# Exploring swaps in a minibinder against a gluconate 2-dehydrogenase subunit 3 family protein

The target is a gluconate 2-dehydrogenase subunit 3 family protein from Mycobacteriaceae, or possibly one domain of it.

Target sequence: MTNQKLTDQRELLFQALVPTEAANLVALMENIVPHKDPELRDIVFYTALCFDAGLATATALRTEVRALLKELDQQAVKNGAASFAAATAEIQKSLLTAIEGRPIFQQLVYATVSDFYNRHIVWQAIGYPGLAQRDGQGYINQGFDVLDWAEATV

Starting binder: MEEIEEENISFDEIQKASKMNLKIISLIKKAIKTSDKEERKELKKEIKELYRQIKRKGNDAFYSAIEKPMEYLRFL

Backbone model:
């Protein structure tokens, strides 16, 4: 933690999680949205940061998330890795598969996908000016939330 | 109680659904960029079919996660 804290500027932005926990959360979310594109890695980082900001005021959820990240880290160490975040993709996948049925993991999946796909970069790419879901301003769409595709889902 | 997680999605299925959502986003970007009216119509049809596939597989979190991008198709 100490050496990583001094050299990792982005993880210093986390409010509720310490840098090692933040790195493990980012790695967890990267597995939920698998990617090889560096641009998507930045989007995942901001998704994790937004989730962390919500943990600052959600004490019970924060405790559950920290416990899960610690468990993943401990299991990664048992498998020969320095941490969950430093583990190989194969080890990370195995550990996440082992916990896939846990409610806290399912909550993280929901939070990750709900934020990631609605991020500002995605909205800019589809040409929706000024709307930034990642900034908590996603309700500026003014009645768009129940349109044609909602009819198709009903 | 502890054995009944009917709304849970397996990790393998999470990764598959995520890739499908990324494909839909990629197609939406193409539909926005094209000035060809017929190409846009075909892209919108493909996007809607893929979105229905997510619904049929029961991947509700992933279905809901791109609801806003999908709403935007109406105005393209």
């Amino acid at each position: 933690m100490t050496n990583q804290k001094l050299t990792d500027q982005r993880e210093l932005l986390f409010q509720a999680l310490v840098p090692t926990e933040a790195a493990n959360l980012v790695a967890l979310m990267e597995n939920i949205v698998p990617h090889k594109d560096p641009e998507l890695r930045d989007i995942v980082f901001y998704t994790a940061l937004c989730f962390d900001a919500g943990l600052a005021t959600a004490t019970a959820l924060r405790t559950e998330v920290r416990a899960l990240l610690k468990e993943l880290d401990q299991q990664a160490v048992k498998n020969g890795a320095a941490s969950f975040a430093a583990a190989t993709a194969e080890i990370q996948k195995s550990l996440l598969t082992a916990i896939e049925g846990r409610p806290i993991f399912q909550q993280l999946v929901y939070a990750t996908v709900s934020d990631f796909y609605n991020r500002h970069i995605v909205w800019q790419a589809i040409g929706y000016p000024g709307l930034a879901q990642r900034d908590g301003q996603g309700y500026i769409n003014q009645g768009f939330d129940v349109l044609d595709w909602a009819e198709a889902t009903v | 109680m502890e054995e009944i997680e009917e709304e849970n999605i397996s990790f393998d299925e999470i990764q598959k659904a995520s890739k499908m959502n990324l494909k839909i986003i990629s197609l939406i970007k193409k539909a926005i960029k094209t000035s060809d009216k017929e190409e846009r119509k075909e892209l919108k049809k493909e996007i809607k079919e893929l979105y229905r596939q997510i619904k049929r597989k029961g991947n509700d979190a992933f279905y809901s996660a791109i609801e806003k991008p999908m709403e935007y198709l109406r105005f393209l």

The 76-residue binder docks through its first and third helices. On helix 1, Phe11 and Ile14 meet a largely hydrophobic patch around target Phe105, while Ser18, Leu22 and Ile25 gather around target Tyr117. Helix 3 rests against target Val113, Tyr117 and Trp123.

All structures and binding effects here are predictions, and experiments might show otherwise. Each variant is compared with the template, the best design so far, and its swaps carry forward only if it improves on that design.

## Leu22Gln, Ile25Asn and Lys68Ala

Binder Leu22 and Ile25 lean on target Tyr117, and binder Lys68 on target Trp123. Once these swaps are made, the binder is predicted to grip more loosely than the template. Gln22 hydrogen-bonds to the backbone of target Pro34, but the binder shifts and helix 3 loses packing, which the new bond probably cannot repay.

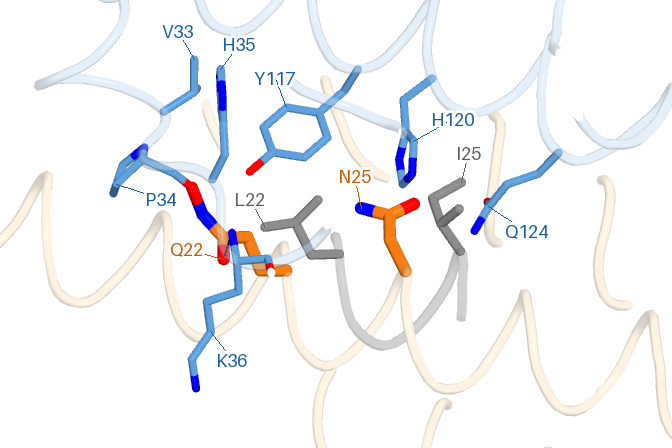
Leu22Gln and Ile25Asn, with old side chains gray, new ones orange, and target residues, including Pro34 and Tyr117, blue. The close-ups each come from a single predicted structure, whose polar contacts are dashed; the description keeps to bonds found in a majority of the models.

## Ile14Phe

Binder Ile14 nestles among target Ile32, Phe105 and Val109. The variant's predicted affinity comes out far behind the template's. No reliable docking emerges, suggesting that the ring is too bulky here.

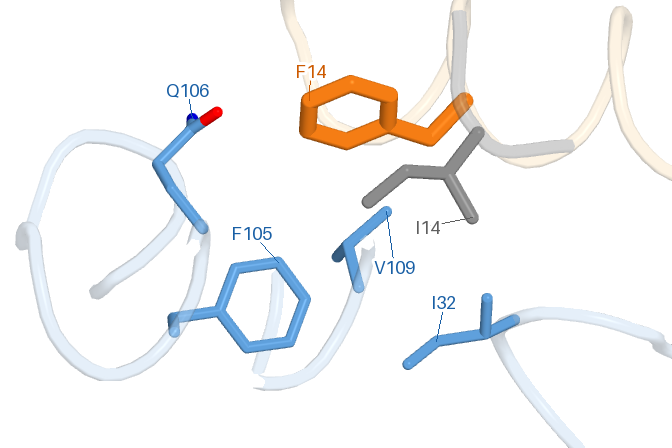
Ile14Phe beside target Ile32, Phe105 and Val109.

## Glu7Ser, Ile28Tyr and Glu71Ala

None of the replaced residues touches the target consistently. This variant is expected to bind about as well as the template, which stays. Binder Tyr28 reaches target Tyr128, but packing lost at binder Ile14 and Lys68 may offset that gain.

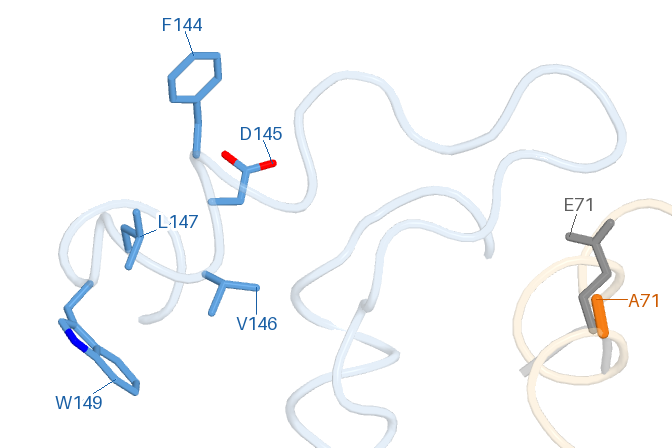
Glu71Ala with target Phe144, Leu147 and Trp149.

## Ser18Val, Tyr63Glu and Tyr72Met

Binder Ser18 hydrogen-bonds to the target's Ile32 backbone and Tyr117. On helix 3, Tyr63 has no stable partner and Tyr72 meets target Tyr128. According to the structural model, these swaps sharply decrease binding. No dependable pose remains; losing the serine hydroxyl is one possible cause.

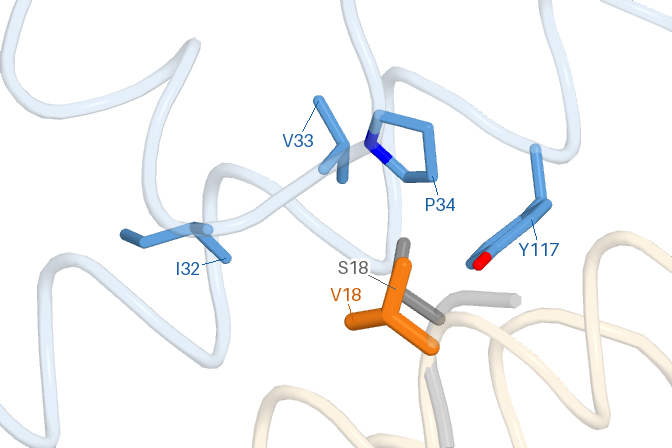
Ser18Val near target Ile32, Pro34 and Tyr117.

## Ile14Val

This swap trims binder Ile14, which touches target Ile32, Phe105 and Val109. Introducing it raises predicted affinity, and the variant becomes the template. Valine still reaches target Ile32 and Val109 as the binder resettles. Given the phenylalanine result, this site seems to prefer a compact hydrophobic group.

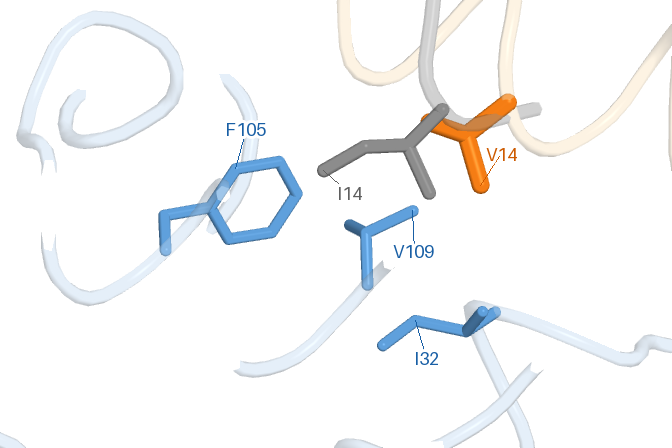
Ile14Val among target Ile32, Phe105 and Val109.

## Ser18Asn and Lys68Thr

Binder Ser18 bonds to the target's Ile32 backbone, and binder Lys68 lies against target Trp123. The modelled variant performs worse than the template. Asn18 keeps the bond and adds contacts, but binder Thr68 and Pro69 lose target Trp123, so the cost may lie in helix 3.

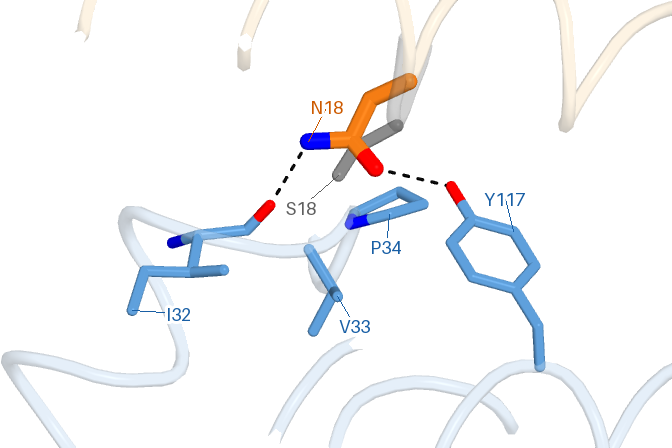
Ser18Asn near target Ile32, Pro34 and Tyr117.

## Glu2Phe and Phe11Lys

Binder Glu2 has no lasting contact, whereas binder Phe11 sits among target Asn31, Lys93, Leu96 and Phe105. With both swaps made, the expected grip is far looser than the template's. No convincing complex forms, plausibly because a charge replaces a well-packed ring.

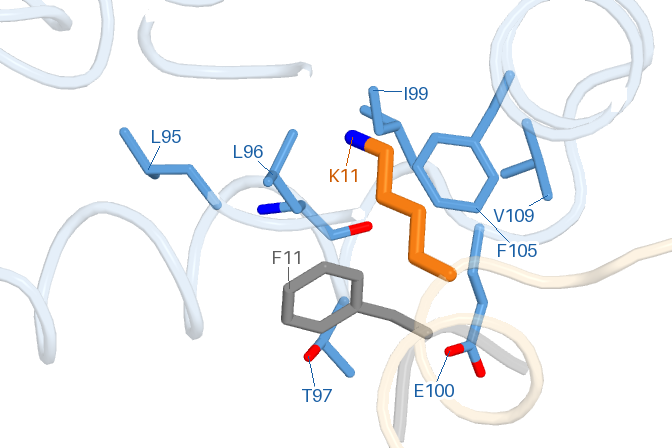
Phe11Lys, laid onto the template's pose, near target Leu96, Glu100 and Phe105.

## Phe11Leu, Leu22Phe and Ile32Tyr

Binder Phe11 occupies the target's Phe105 patch, and binder Leu22 touches target Val33, His35, Phe116 and Tyr117. The binder's own Ile32 grazes target Ile126 and Gly127. Computed affinity comes out behind the template's. Leu11 misses target Asn31, and Phe22 trades target Val33 and His35 for Leu40, suggesting that shape matters alongside hydrophobicity.

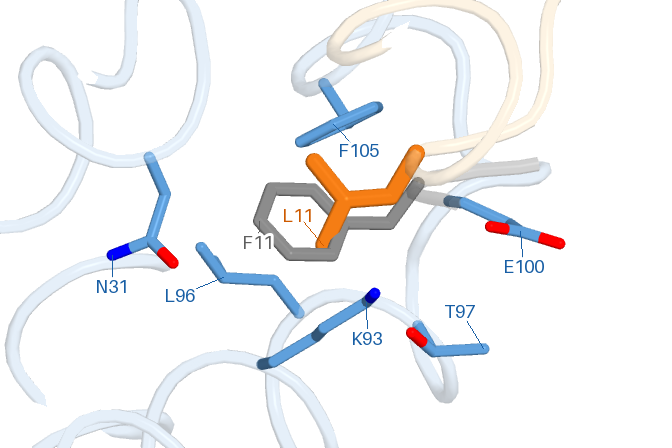
Phe11Leu among target Asn31, Lys93, Leu96 and Phe105.

## Met1Ser and Tyr72Ile

Binder Met1 has no regular partner, while binder Tyr72 rests on target Tyr128. This variant is predicted to bind more avidly than the template, and both swaps carry forward. Ile72 meets target Trp149 in a shifted pose, while Ser1 stays free. A better fit at position 72 is plausible, though neither swap is tested alone.

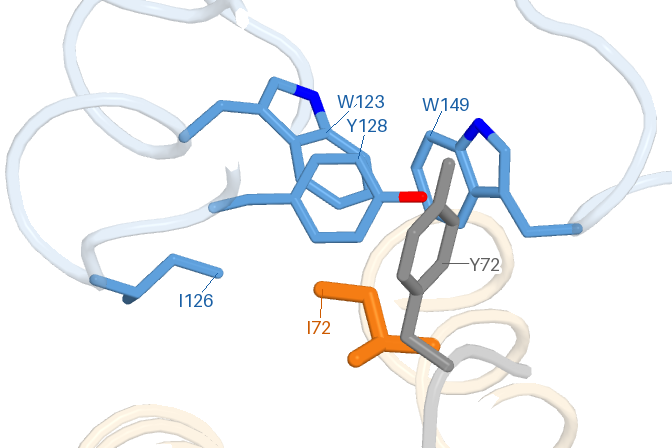
Tyr72Ile with target Trp123, Tyr128 and Trp149.

## Phe11Leu, Leu22Asp and Phe75Ala

Binder Phe11 fills its patch, binder Leu22 contacts target Val33, Leu40, Phe116 and Tyr117, and binder Phe75 is now unengaged. In the model, these swaps decrease binding. Asp22 hydrogen-bonds to target His35 and Tyr117, and Leu11 again misses target Asn31. The polar gains apparently cannot replace lost packing.

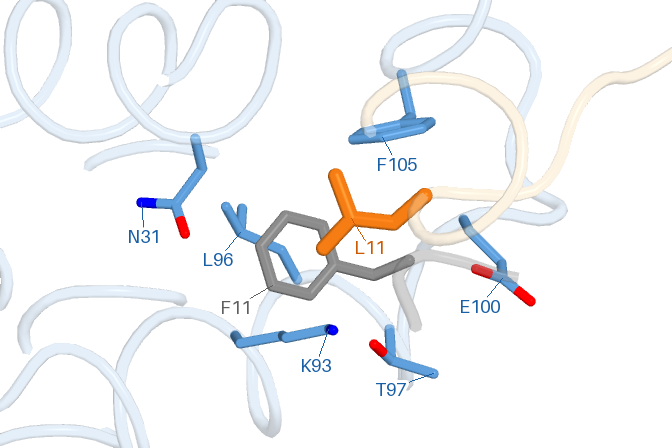
Phe11Leu beside target Asn31, Leu96 and Phe105.

## Lys68Ile

Binder Lys68 now only brushes target Asn118 and Trp149. Introducing isoleucine lowers predicted affinity. Ile68 still brushes target Asn118, and binder Leu22 loses target Val33, but these small changes do not clearly explain the result.

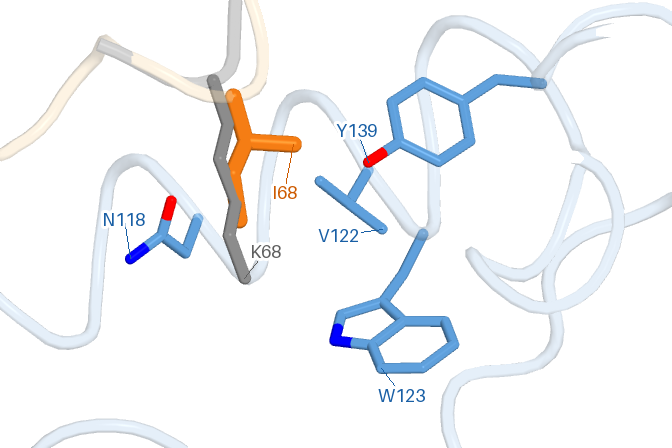
Lys68Ile near target Asn118, Val122 and Trp123.

## Ser10Thr and Leu22Asp

Binder Ser10, in the loop before helix 1, skims target Glu100; binder Leu22 sits against target Val33, Leu40, Phe116 and Tyr117. The variant is predicted to perform worse than the template. Thr10 settles against target Glu100, but Asp22 touches only target Pro34, probably because its charge suits the hydrophobic site poorly.

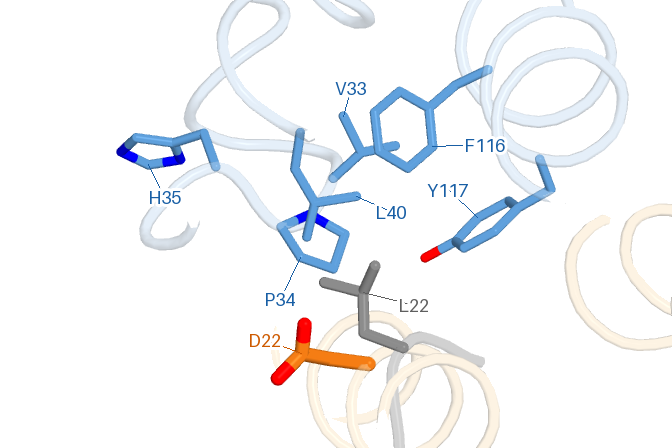
Leu22Asp with target Val33, Pro34, Phe116 and Tyr117.

## Ser18Val and Leu22Asp

Binder Ser18 bonds to target Ile32 and Tyr117, a turn from where binder Leu22 meets target Val33 and Phe116. Once both are swapped, the binder is expected to grip far more loosely than the template. Val18 loses the bond to target Ile32, and Asp22 turns to target His35. The lost bond and lost packing may compound each other.

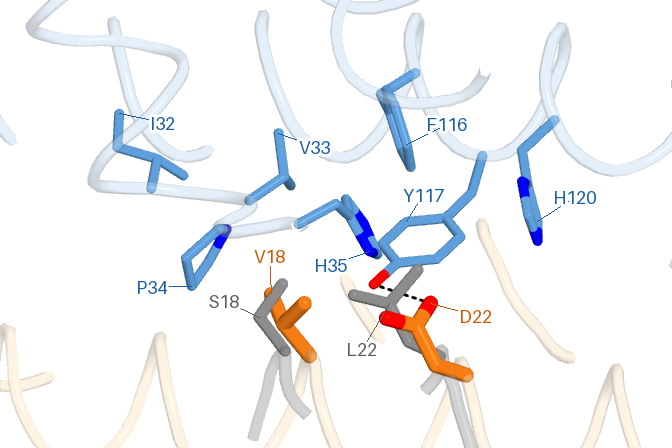
Ser18Val and Leu22Asp near target Ile32, His35 and Tyr117.

## Ser10Thr, Ser64Asn and Ile66Leu

On the binder, Ser10 skims target Glu100, Ser64 has no stable contact, and Ile66 presses on target Tyr117. Predicted affinity comes out ahead, so all three swaps join the template. Thr10 packs against target Glu100, Leu66 eases off target Tyr117, and binder Lys29 gains salt bridges to target Asp37 and Glu39. Those bridges may help, but no single swap can take the credit.

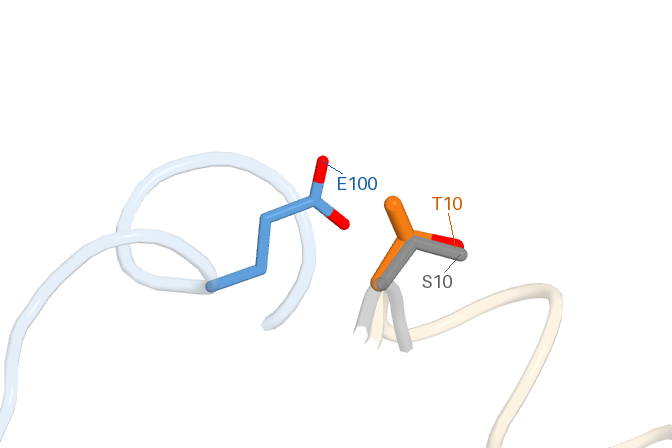
Ser10Thr beside target Glu100.

## Lys29Ile

Binder Lys29, on helix 1, pairs with target Asp37 and Glu39 and touches target Gln124. This variant is predicted to bind far less avidly than the template. Ile29 finds no lasting partner and the binder shifts, suggesting that the charge pairing matters.

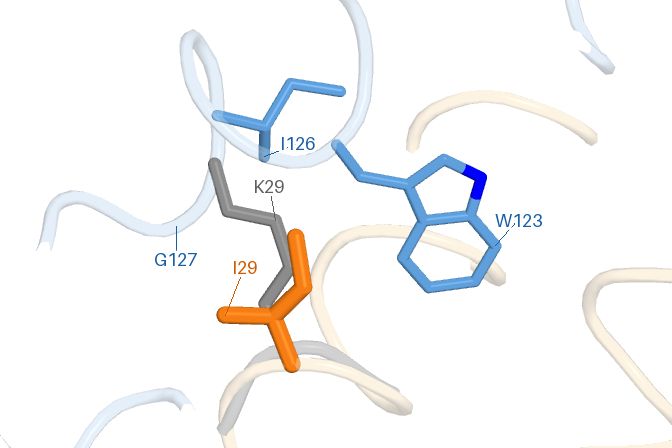
Lys29Ile, with the old binder laid onto the new pose, near target Trp123, Ile126 and Gly127.

## Glu3Pro and Lys41Glu

Neither binder Glu3, in the opening loop, nor Lys41, on helix 2, holds the target. According to the model, these swaps decrease binding. Both positions remain unengaged, yet binder Lys29 loses target Asp37 and binder Ile72 loses target Ile121. The effect seems indirect, and its cause is unclear.

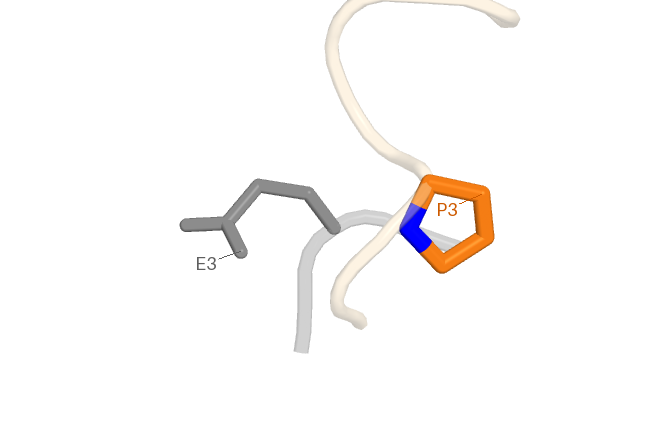
Glu3Pro, with no target residue close enough to draw.

## Glu3Pro and Lys68Ile

Binder Glu3 lies clear of the target, while binder Lys68 now rests on target Asn118. Introducing these swaps lowers computed affinity. Ile68 keeps that contact, but binder Lys29 loses its salt bridges and binder Leu22 loses target Val33, which may account for the drop.

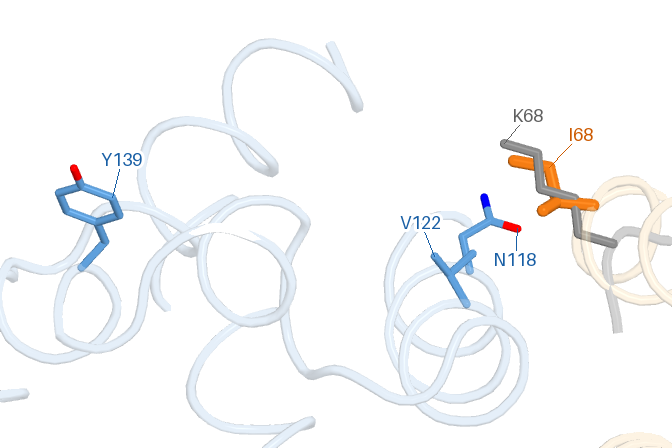
Lys68Ile with target Asn118, Val122 and Tyr139.

## Leu22Asp and Lys68Ile

Binder Leu22 contacts target Val33 and Phe116, and binder Lys68 meets target Asn118. The modelled variant performs far worse than the template. Both new residues make only glancing contact, and binder Lys29 loses target Glu39. The two swaps probably each carry a cost.

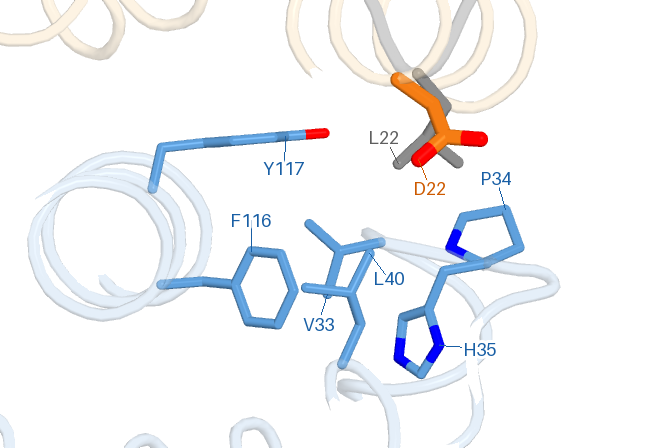
Leu22Asp near target Val33, His35, Phe116 and Tyr117.

## Ile25Asn, Lys55Leu and Lys68Ile

Binder Ile25 lies against target Tyr117, His120 and Ile121. Binder Lys55 is unengaged, and binder Lys68 touches target Asn118. After these swaps, the predicted grip is far looser than the template's. Asn25 hydrogen-bonds to the target's Tyr117 backbone and His120, but binder Lys29 loses its salt bridges, a loss that may outweigh the new bonds.

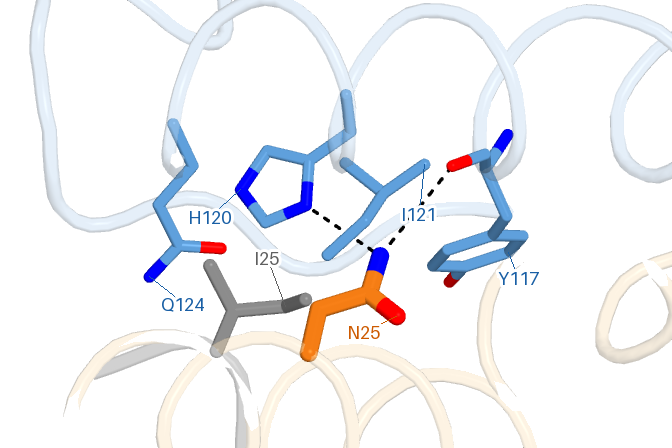
Ile25Asn among target Tyr117, His120 and Ile121.

## The resulting design and what the target wants

The best design carries Met1Ser, Ser10Thr, Ile14Val, Ser64Asn, Ile66Leu and Tyr72Ile. It is predicted to bind far better than the start, with a confidently modelled interface.

Final binder: SEEIEEENITFDEVQKASKMNLKIISLIKKAIKTSDKEERKELKKEIKELYRQIKRKGNDAFYNALEKPMEILRFL

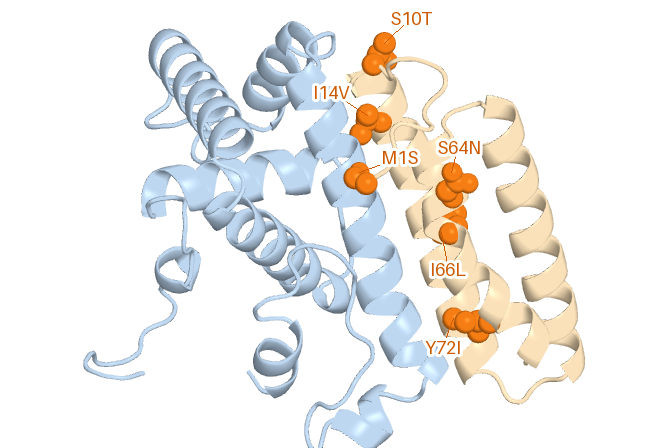
The final complex, with the target pale blue, the binder pale orange and the changed side chains as orange spheres.

The predictions favor well-fitted hydrophobic side chains along binder helix 1: phenylalanine at 11 against target Leu96 and Phe105, compact valine at 14, leucine at 22 against target Val33 and Phe116, and isoleucine at 25 beside target Tyr117. They also favor serine at binder position 18, bonding to the target's Ile32 backbone, and lysine at binder position 29, facing target Asp37 and Glu39.

On binder helix 3, Phe62, Ala65, Pro69 and Ile72 cover the surface formed by target Val109, Val113, Tyr117 and Ile121. Binder Lys68 is preferred to isoleucine despite its modest contacts.

Single swaps argue most directly against a bulky ring at binder position 14 and isoleucine at 29 or 68. Combined swaps also caution against charge at 11, valine at 18, and polar residues at 22 or 25, even when these add hydrogen bonds.